The target is molybdopterin-guanine dinucleotide biosynthesis protein B from Pseudomonadota.

Target sequence: MKVIGIVGWKNSGKTTLASALIRELSGRGLTVNAIKHAHHRVDVDQPGTDSYRHREAGAQEVILAGGQRFAIMHELRGAKEPTLDALLARLGPCDWVVVEG

Starting binder: RKFALSLFKKPKKHDDDDDDDKDKVYVFVRNAPSREEVKKFLKIIEYALKQLGGKFKIVKVEEDEEIIIIIVKKIKENQ

The predicted pose of the binder on its target:
């Protein structure tokens, strides 16, 4: 597993470059995973949905699974953000990981 | 350790470099130990940049022990 870190200011083109690299690597038949480090609060579930209610009720991790994709949400509840290595360990096997900061 | 910290913190430059930093993207590659792997990755980056319409170019490549640093800059219009 090789790790590509992409760092730059907002509007530097980092997301454009990250997306282009993912596309090129995947197009060459390589398995590519990605990590996006968000600097602000991120809500990935909608209020009123079953998974949101489970998370609000105290579930530490909730899986929302469908026929096309699934997501795992881990609620930190004030705990320290995971390290890069901790996030890498949660990903499945792959040839490359693209990390956008 | 160092690589992880770099991904979450932007490199600081002297004041005379600050304007250029806003147009720069730093690409760090970890676990690329061979020169052959470095050459392959550089070709992949170059191809990806061409697919973006030539709006970006590699301005520097630095090698440090286990990390390769590729500095890419957004191209401003020239005539």
């Amino acid at each position: 597993m090789k790790v590509i870190g992409i760092v730059g200011w907002k509007n530097s083109g980092k997301t454009t470059l990250a997306s282009a690299l993912i596309r090129e690597l995947s197009g060459r038949g390589l398995t590519v995973n990605a990590i996006k480090h968000a600097h602000h609060r991120v809500d990935v579930d909608q209020p009123g949905t079953d998974s949101y209610r489970h998370r609000e009720a105290g579930a530490q991790e909730v899986i929302l699974a469908g026929g096309q994709r699934f997501a795992i949400m881990h609620e930190l509840r004030g705990a320290k953000e995971p390290t890069l290595d901790a996030l890498l360990a949660r990903l499945g096997p792959c040839d490359w990981v693209v990390v956008e900061g | 350790r160092k690589f992880a910290l770099s991904l979450f913190k932007k490199p600081k430059k002297h004041d005379d470099d600050d304007d250029d930093d806003k147009d720069k993207v730093y690409v760090f590659v970890r676990n690329a130990p061979s020169r052959e792997e470095v050459k392959k990755f550089l070709k992949i980056i170059e191809y990806a940049l061409k697919q973006l319409g030539g709006k970006f170019k590699i301005v520097k490549v630095e090698e440090d022990e286990e990390i390769i640093i590729i500095i890419v800059k957004k191209i401003k219009e020239n005539q």

Every structure and binding outcome described here was predicted by a computer model, and none was measured.

The first step, V25A/F41W/I45L, lowered predicted affinity. On the binder's first strand, V25 had rested against target S12, K14 and L17, whereas alanine only grazed that area. In the third helix, W41 kept the old contacts with target I4 and W96, and L45 settled against target L21. Shrinking residue 25 was a plausible cause, and the starting design remained the incumbent.

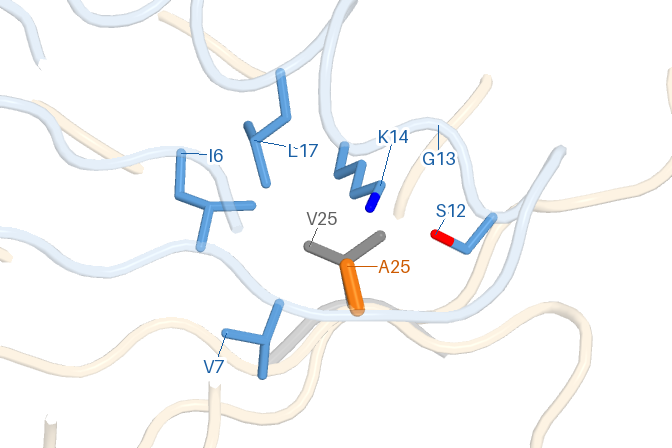
V25A near target S12, K14 and L17, with the old side chain gray, the new one orange and target residues blue. Here and below, any dashes link polar atoms that lie close in one sampled model; the discussion ignores those that don't recur across predictions.

With A4I/V25I, predicted affinity rose, and this design became the incumbent. Isoleucine 25 kept valine's partners and added target G13. In the binder's first helix, A4 had lacked a stable contact, but isoleucine reached target V99. Both edits probably buried more nonpolar surface, though their shares could not be separated.

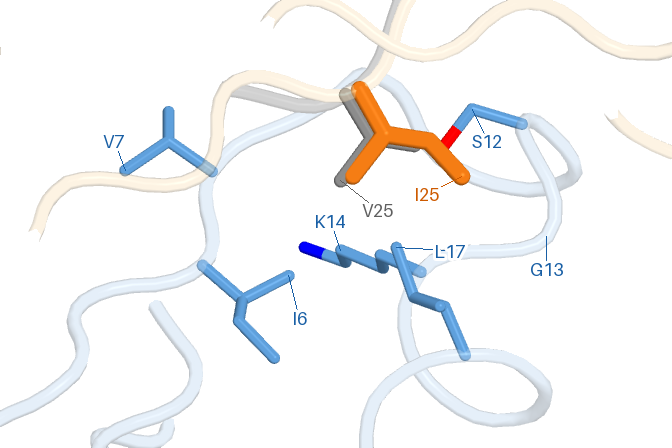
V25I beside target S12, G13, K14 and L17.

F8L/F28T/V29I left predicted affinity about the same and was not kept. Binder L8 gained a contact with target V7, while I29 lost valine's contact with target W96. Threonine 28 gave up the ring's contacts with target G5 and V7 but preserved the backbone hydrogen bond to G5 and added another. Strand pairing may have mattered more here than the ring.

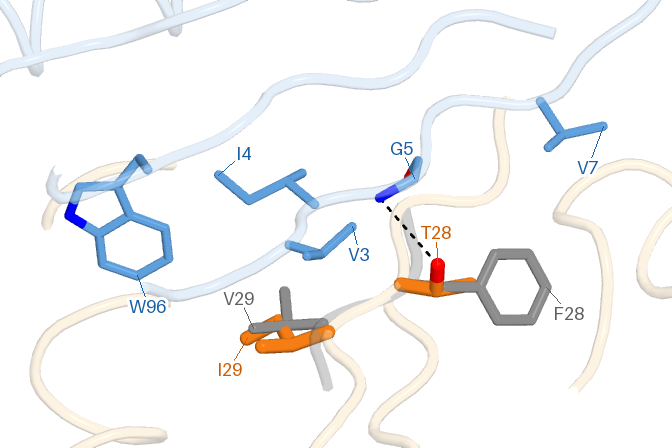
F28T and V29I with target V3, I4, G5, V7 and W96.

Next came K22R/F41H/A48S, and predicted affinity fell. Binder R22 lay against target W9 as lysine had. The more polar H41 lost target I4, and S48 put a hydroxyl beside target A20 and L21. Burying polar groups against nonpolar surface may have been costly.

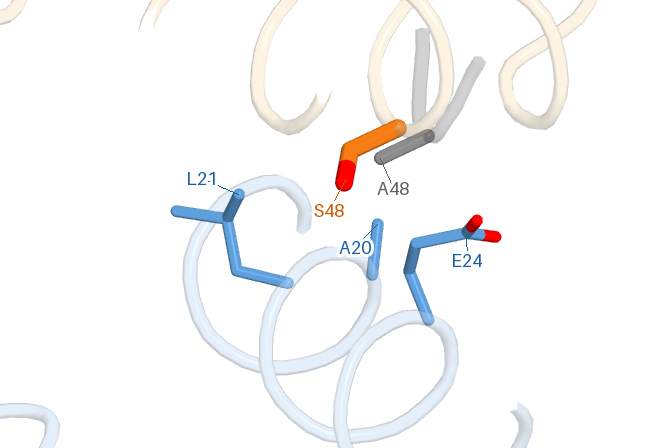
A48S next to target A20, L21 and E24.

R1A/Y47W/L52K also gave lower predicted affinity. Binder residue 1 made only glancing contacts before and after, and W47 met target E24 as tyrosine had. At the binder's third helix, K52 still touched target T16 and A20 but brought a positive charge near target R23, a likely source of repulsion.

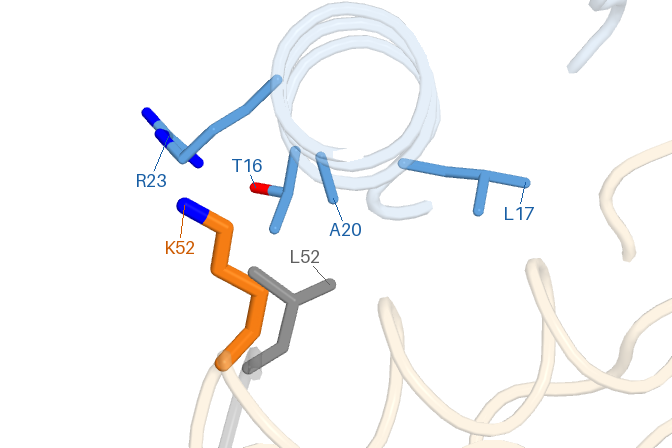
L52K among target T16, L17, A20 and R23.

After R1M/E37Q, predicted affinity was essentially unchanged, and the incumbent stayed. Binder M1 had no lasting partner, and Q37 brushed target K2 just as glutamate had. Neither charge seemed to be contributing much.

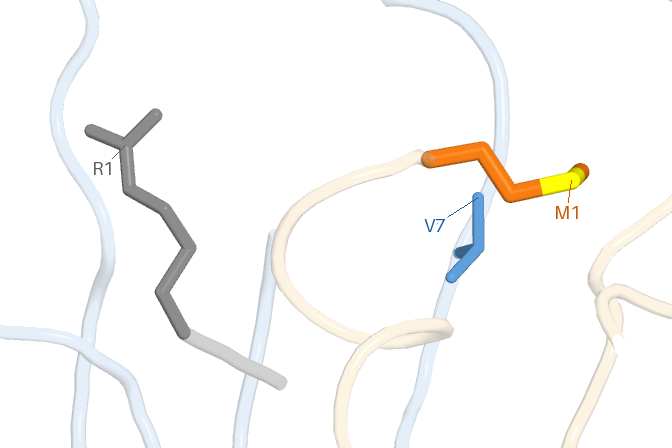
R1M and target V7, with the old binder laid onto the new pose.

Predicted affinity dropped with V29F/F56T. Binder F29 added target I4 to its contact with W96, but T56, on the second strand, lost phenylalanine's contact with target G13. The binder's I4 also left target V99. Glycine leaves room for a ring to lie close, so removing F56 may have hurt, as may the extra bulk at 29.

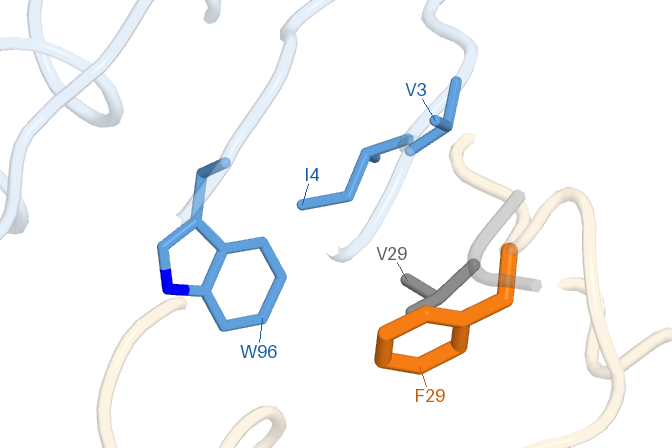
V29F against target V3, I4 and W96.

The step R30F/F41Y likewise reduced predicted affinity. Binder F30, in the loop after the first strand, kept the backbone hydrogen bond to target V3 and added side-chain contact there. Y41 traded target I4 for K2 while keeping W96. The binder's first helix lost its hold on target L84 and V99, which may have outweighed the gains.

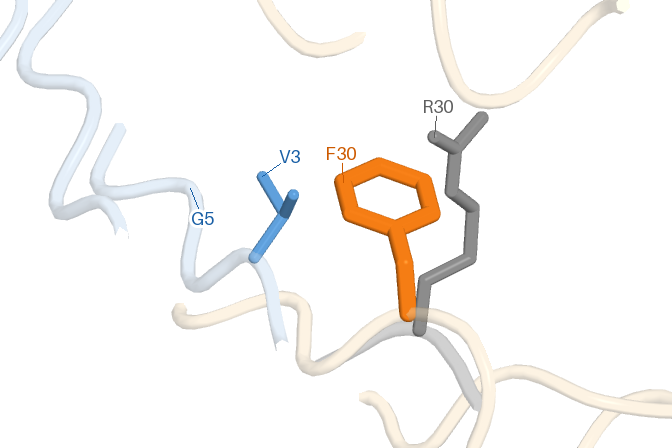
R30F near target V3 and G5.

L52S/K74S came out lower in predicted affinity. Serine 52 hardly reached target T16 and A20, which leucine had covered. On the binder's third strand, S74 lost lysine's hydrogen bond to the backbone of target N11. Both side chains were probably too short to do the old jobs.

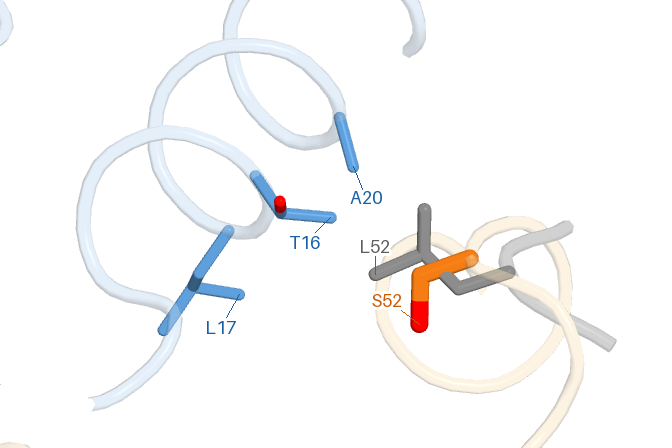
L52S with target T16, L17 and A20.

For R1Y/A48L, the model again gave lower affinity. Binder Y1 found no stable partner. L48 extended from target A20 to L21 and E24, but binder I44, L52 and V72 lost target L25, A20 and L17, respectively. A larger residue may have wedged the helices apart, gaining local contacts at its neighbours' expense.

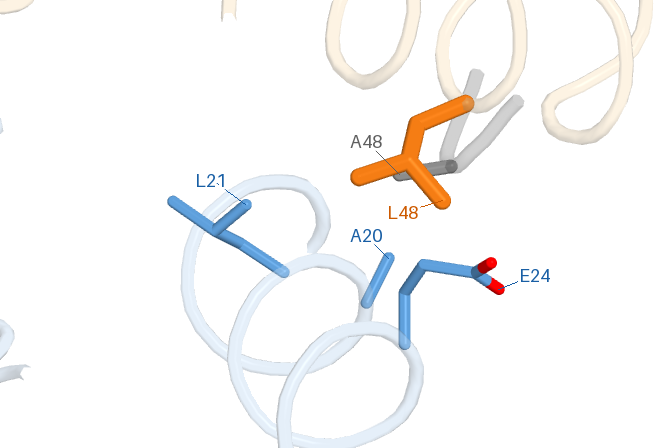
A48L facing target A20, L21 and E24.

F41Y/L52T made little difference to predicted affinity and was set aside. Binder Y41 again exchanged target I4 for K2. T52 held target T16 but not A20, while binder L49 and F56 picked up target L17 and T16, perhaps compensating. The tolerance of tyrosine here pointed toward R30F as the trouble in the earlier pair.

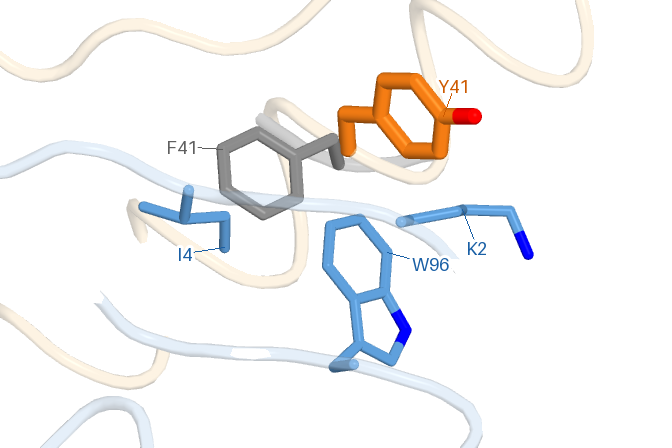
F41Y beside target K2, I4 and W96.

K24M/V72Y brought predicted affinity down. Binder loop residue 24 skimmed the target from V7 to S12 in either form. On the third strand, V72 had touched target L17, whereas tyrosine made no steady contact, suggesting that the ring did not fit valine's space.

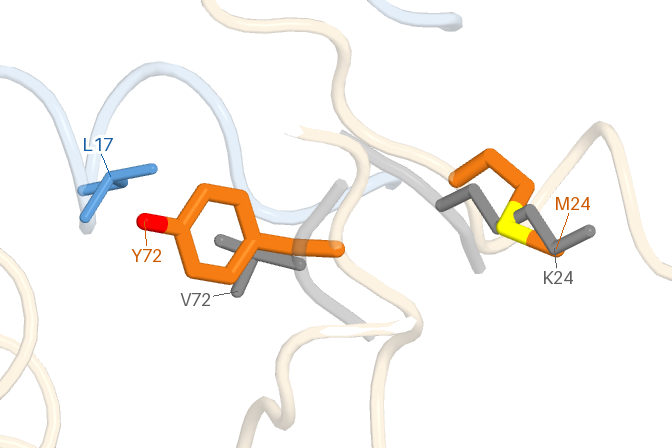
K24M and V72Y, with target L17.

Predicted affinity was also lower for Y26A/R30A. Both binder positions kept their backbone hydrogen bonds, to target V7 and V3 respectively. The first helix rearranged, losing target V99 and meeting L84 through different residues. The removed side chains may have supported the binder's shape, but the contacts did not settle this.

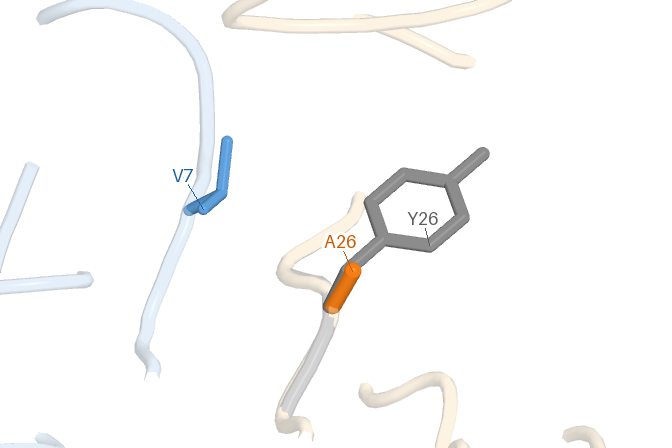
Y26A alongside target V7.

R1S/K12E/Y47N raised predicted affinity and supplied a new incumbent. Neither binder S1 nor E12 had a steady target contact. Tyrosine 47 had simply leaned on target E24, while asparagine also hydrogen-bonded to it. A helical turn away, binder Q51 gained hydrogen bonds to target E24 and the A20 backbone, and touched R23. This polar network was a plausible explanation, though the altered charge could also have helped.

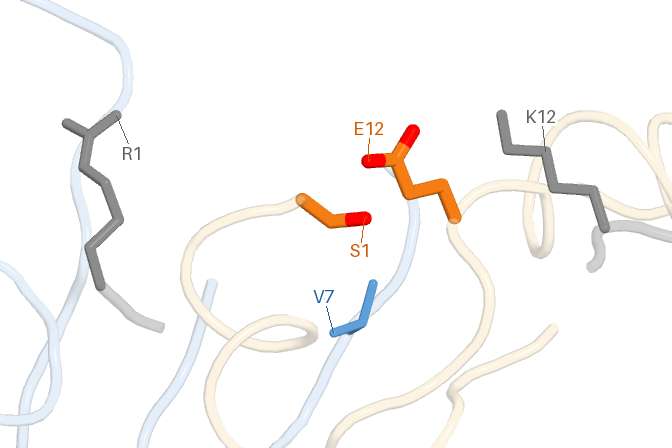
R1S and K12E with target V7, the old binder laid onto the new pose.

With F3Q/I4L/E37V, predicted affinity held roughly level, so the incumbent stood. Binder Q3 and L4 lost the contacts with target L84 and V99. At 37, a salt bridge to target K2, present in this incumbent, gave way to nonpolar contact. Binder R30 gained a salt bridge to target D85, possibly offsetting the losses.

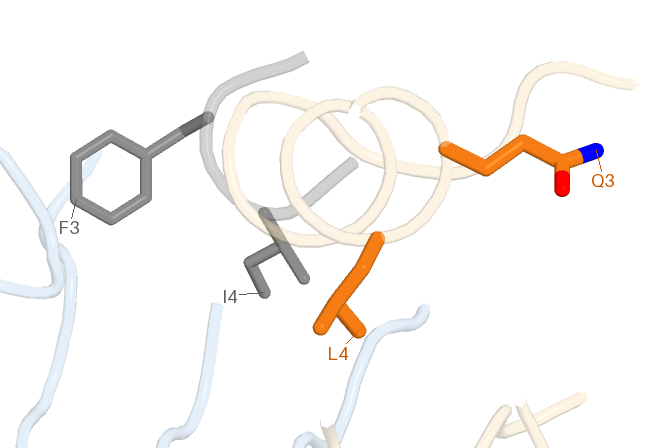
I4L and F3Q, with the old binder laid onto the new pose and no target residue close enough to draw.

Y26F/A48P lowered predicted affinity. Binder F26 retained the backbone bond to target V7. P48 added target E24 to alanine's partners, but binder N47 and Q51 lost some of their contacts with the target helix. Proline cannot donate a backbone hydrogen bond and may have distorted the helix carrying that network.

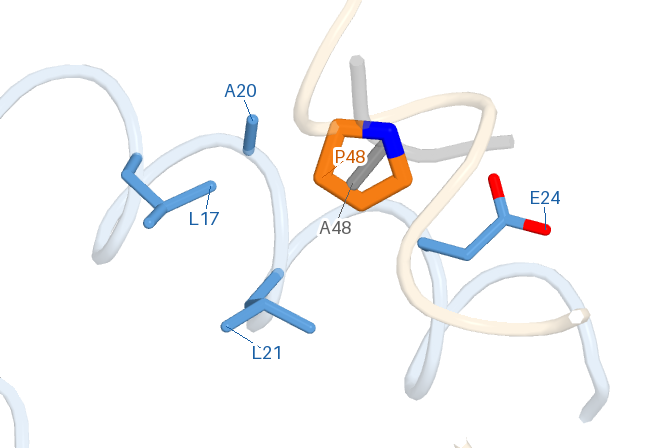
A48P near target L17, A20, L21 and E24.

The pair V29L/E37L yielded higher predicted affinity and took over as the incumbent. Binder L29 touched target V3, I4 and W96 only lightly, where valine had sat firmly on W96. L37 gave up the salt bridge but lay against both target K2 and W96, a reach that glutamine and valine had not shown. Binder I44 replaced F41 against W96, and R30 paired with target D85. Better nonpolar cover of the tryptophan may have driven the gain.

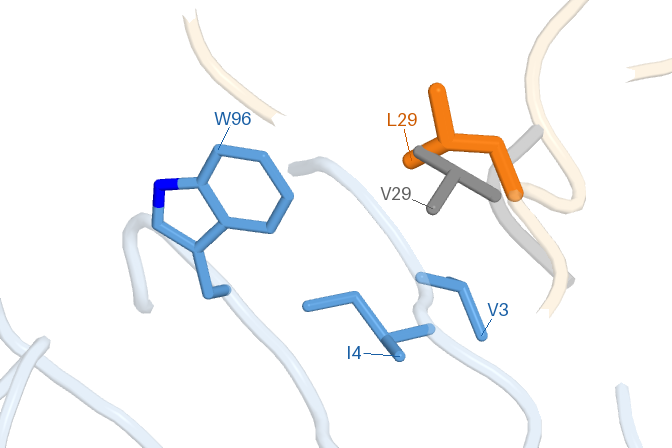
V29L with target V3, I4 and W96.

Y26A/F28P gave far lower predicted affinity. The model could not place the binder reliably, so no new contacts could be read. Binder Y26 and F28 had paired through their backbones with target V7 and G5. Since alanine 26 and threonine 28 had each preserved that pairing earlier, proline, with no amide hydrogen, probably broke it.

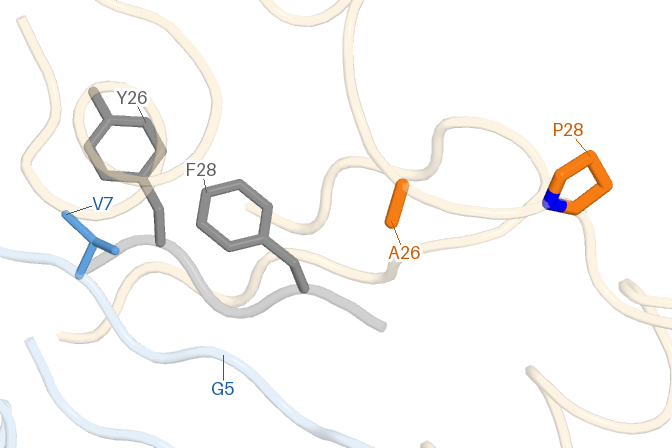
F28P and Y26A near target G5 and V7, with the variant laid onto the earlier design's pose.

The best design carried R1S/A4I/K12E/V25I/V29L/E37L/Y47N. Its predicted affinity was far higher than the starting binder's, and its interface was modelled with confidence.

Final binder: SKFILSLFKKPEKHDDDDDDDKDKIYVFLRNAPSRELVKKFLKIIENALKQLGGKFKIVKVEEDEEIIIIIVKKIKENQ

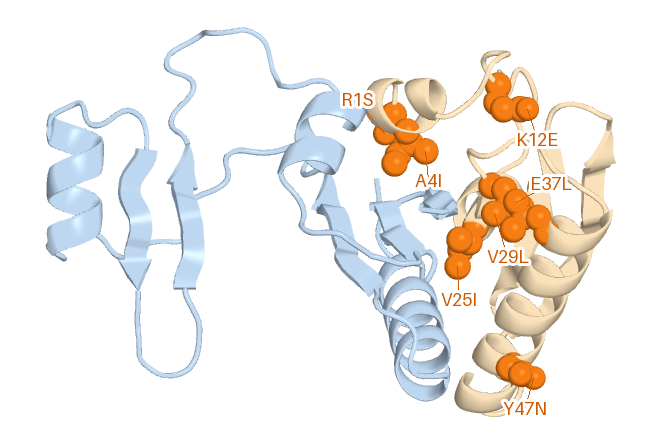
The final complex, with the target pale blue, the binder pale orange and side chains that differ from the start as orange spheres.

The predictions favor a binder that pairs its backbone with the target's first strand, through binder residues 26, 28 and 30 opposite target V7, G5 and V3, and lays a helix along target T16 to L25. They favor isoleucine at binder 25, leucines at 29 and 37 near target W96, and nonpolar residues at 41 and 44. On the helix, they favor a small alanine at 48, leucine at 52 (with threonine tolerated), and hydrogen-bonding amides at 47 and 51 facing target R23 and E24. Binder R30, F56, V72 and K74 appear worth keeping, while the first helix's contacts seem more negotiable.

Because edits always came in groups, the cautions are inferences too: avoid proline in the pairing strand or at 48, bulk at 48 or 72, very short side chains at 25 or 52, and positive charge at 52 near target R23.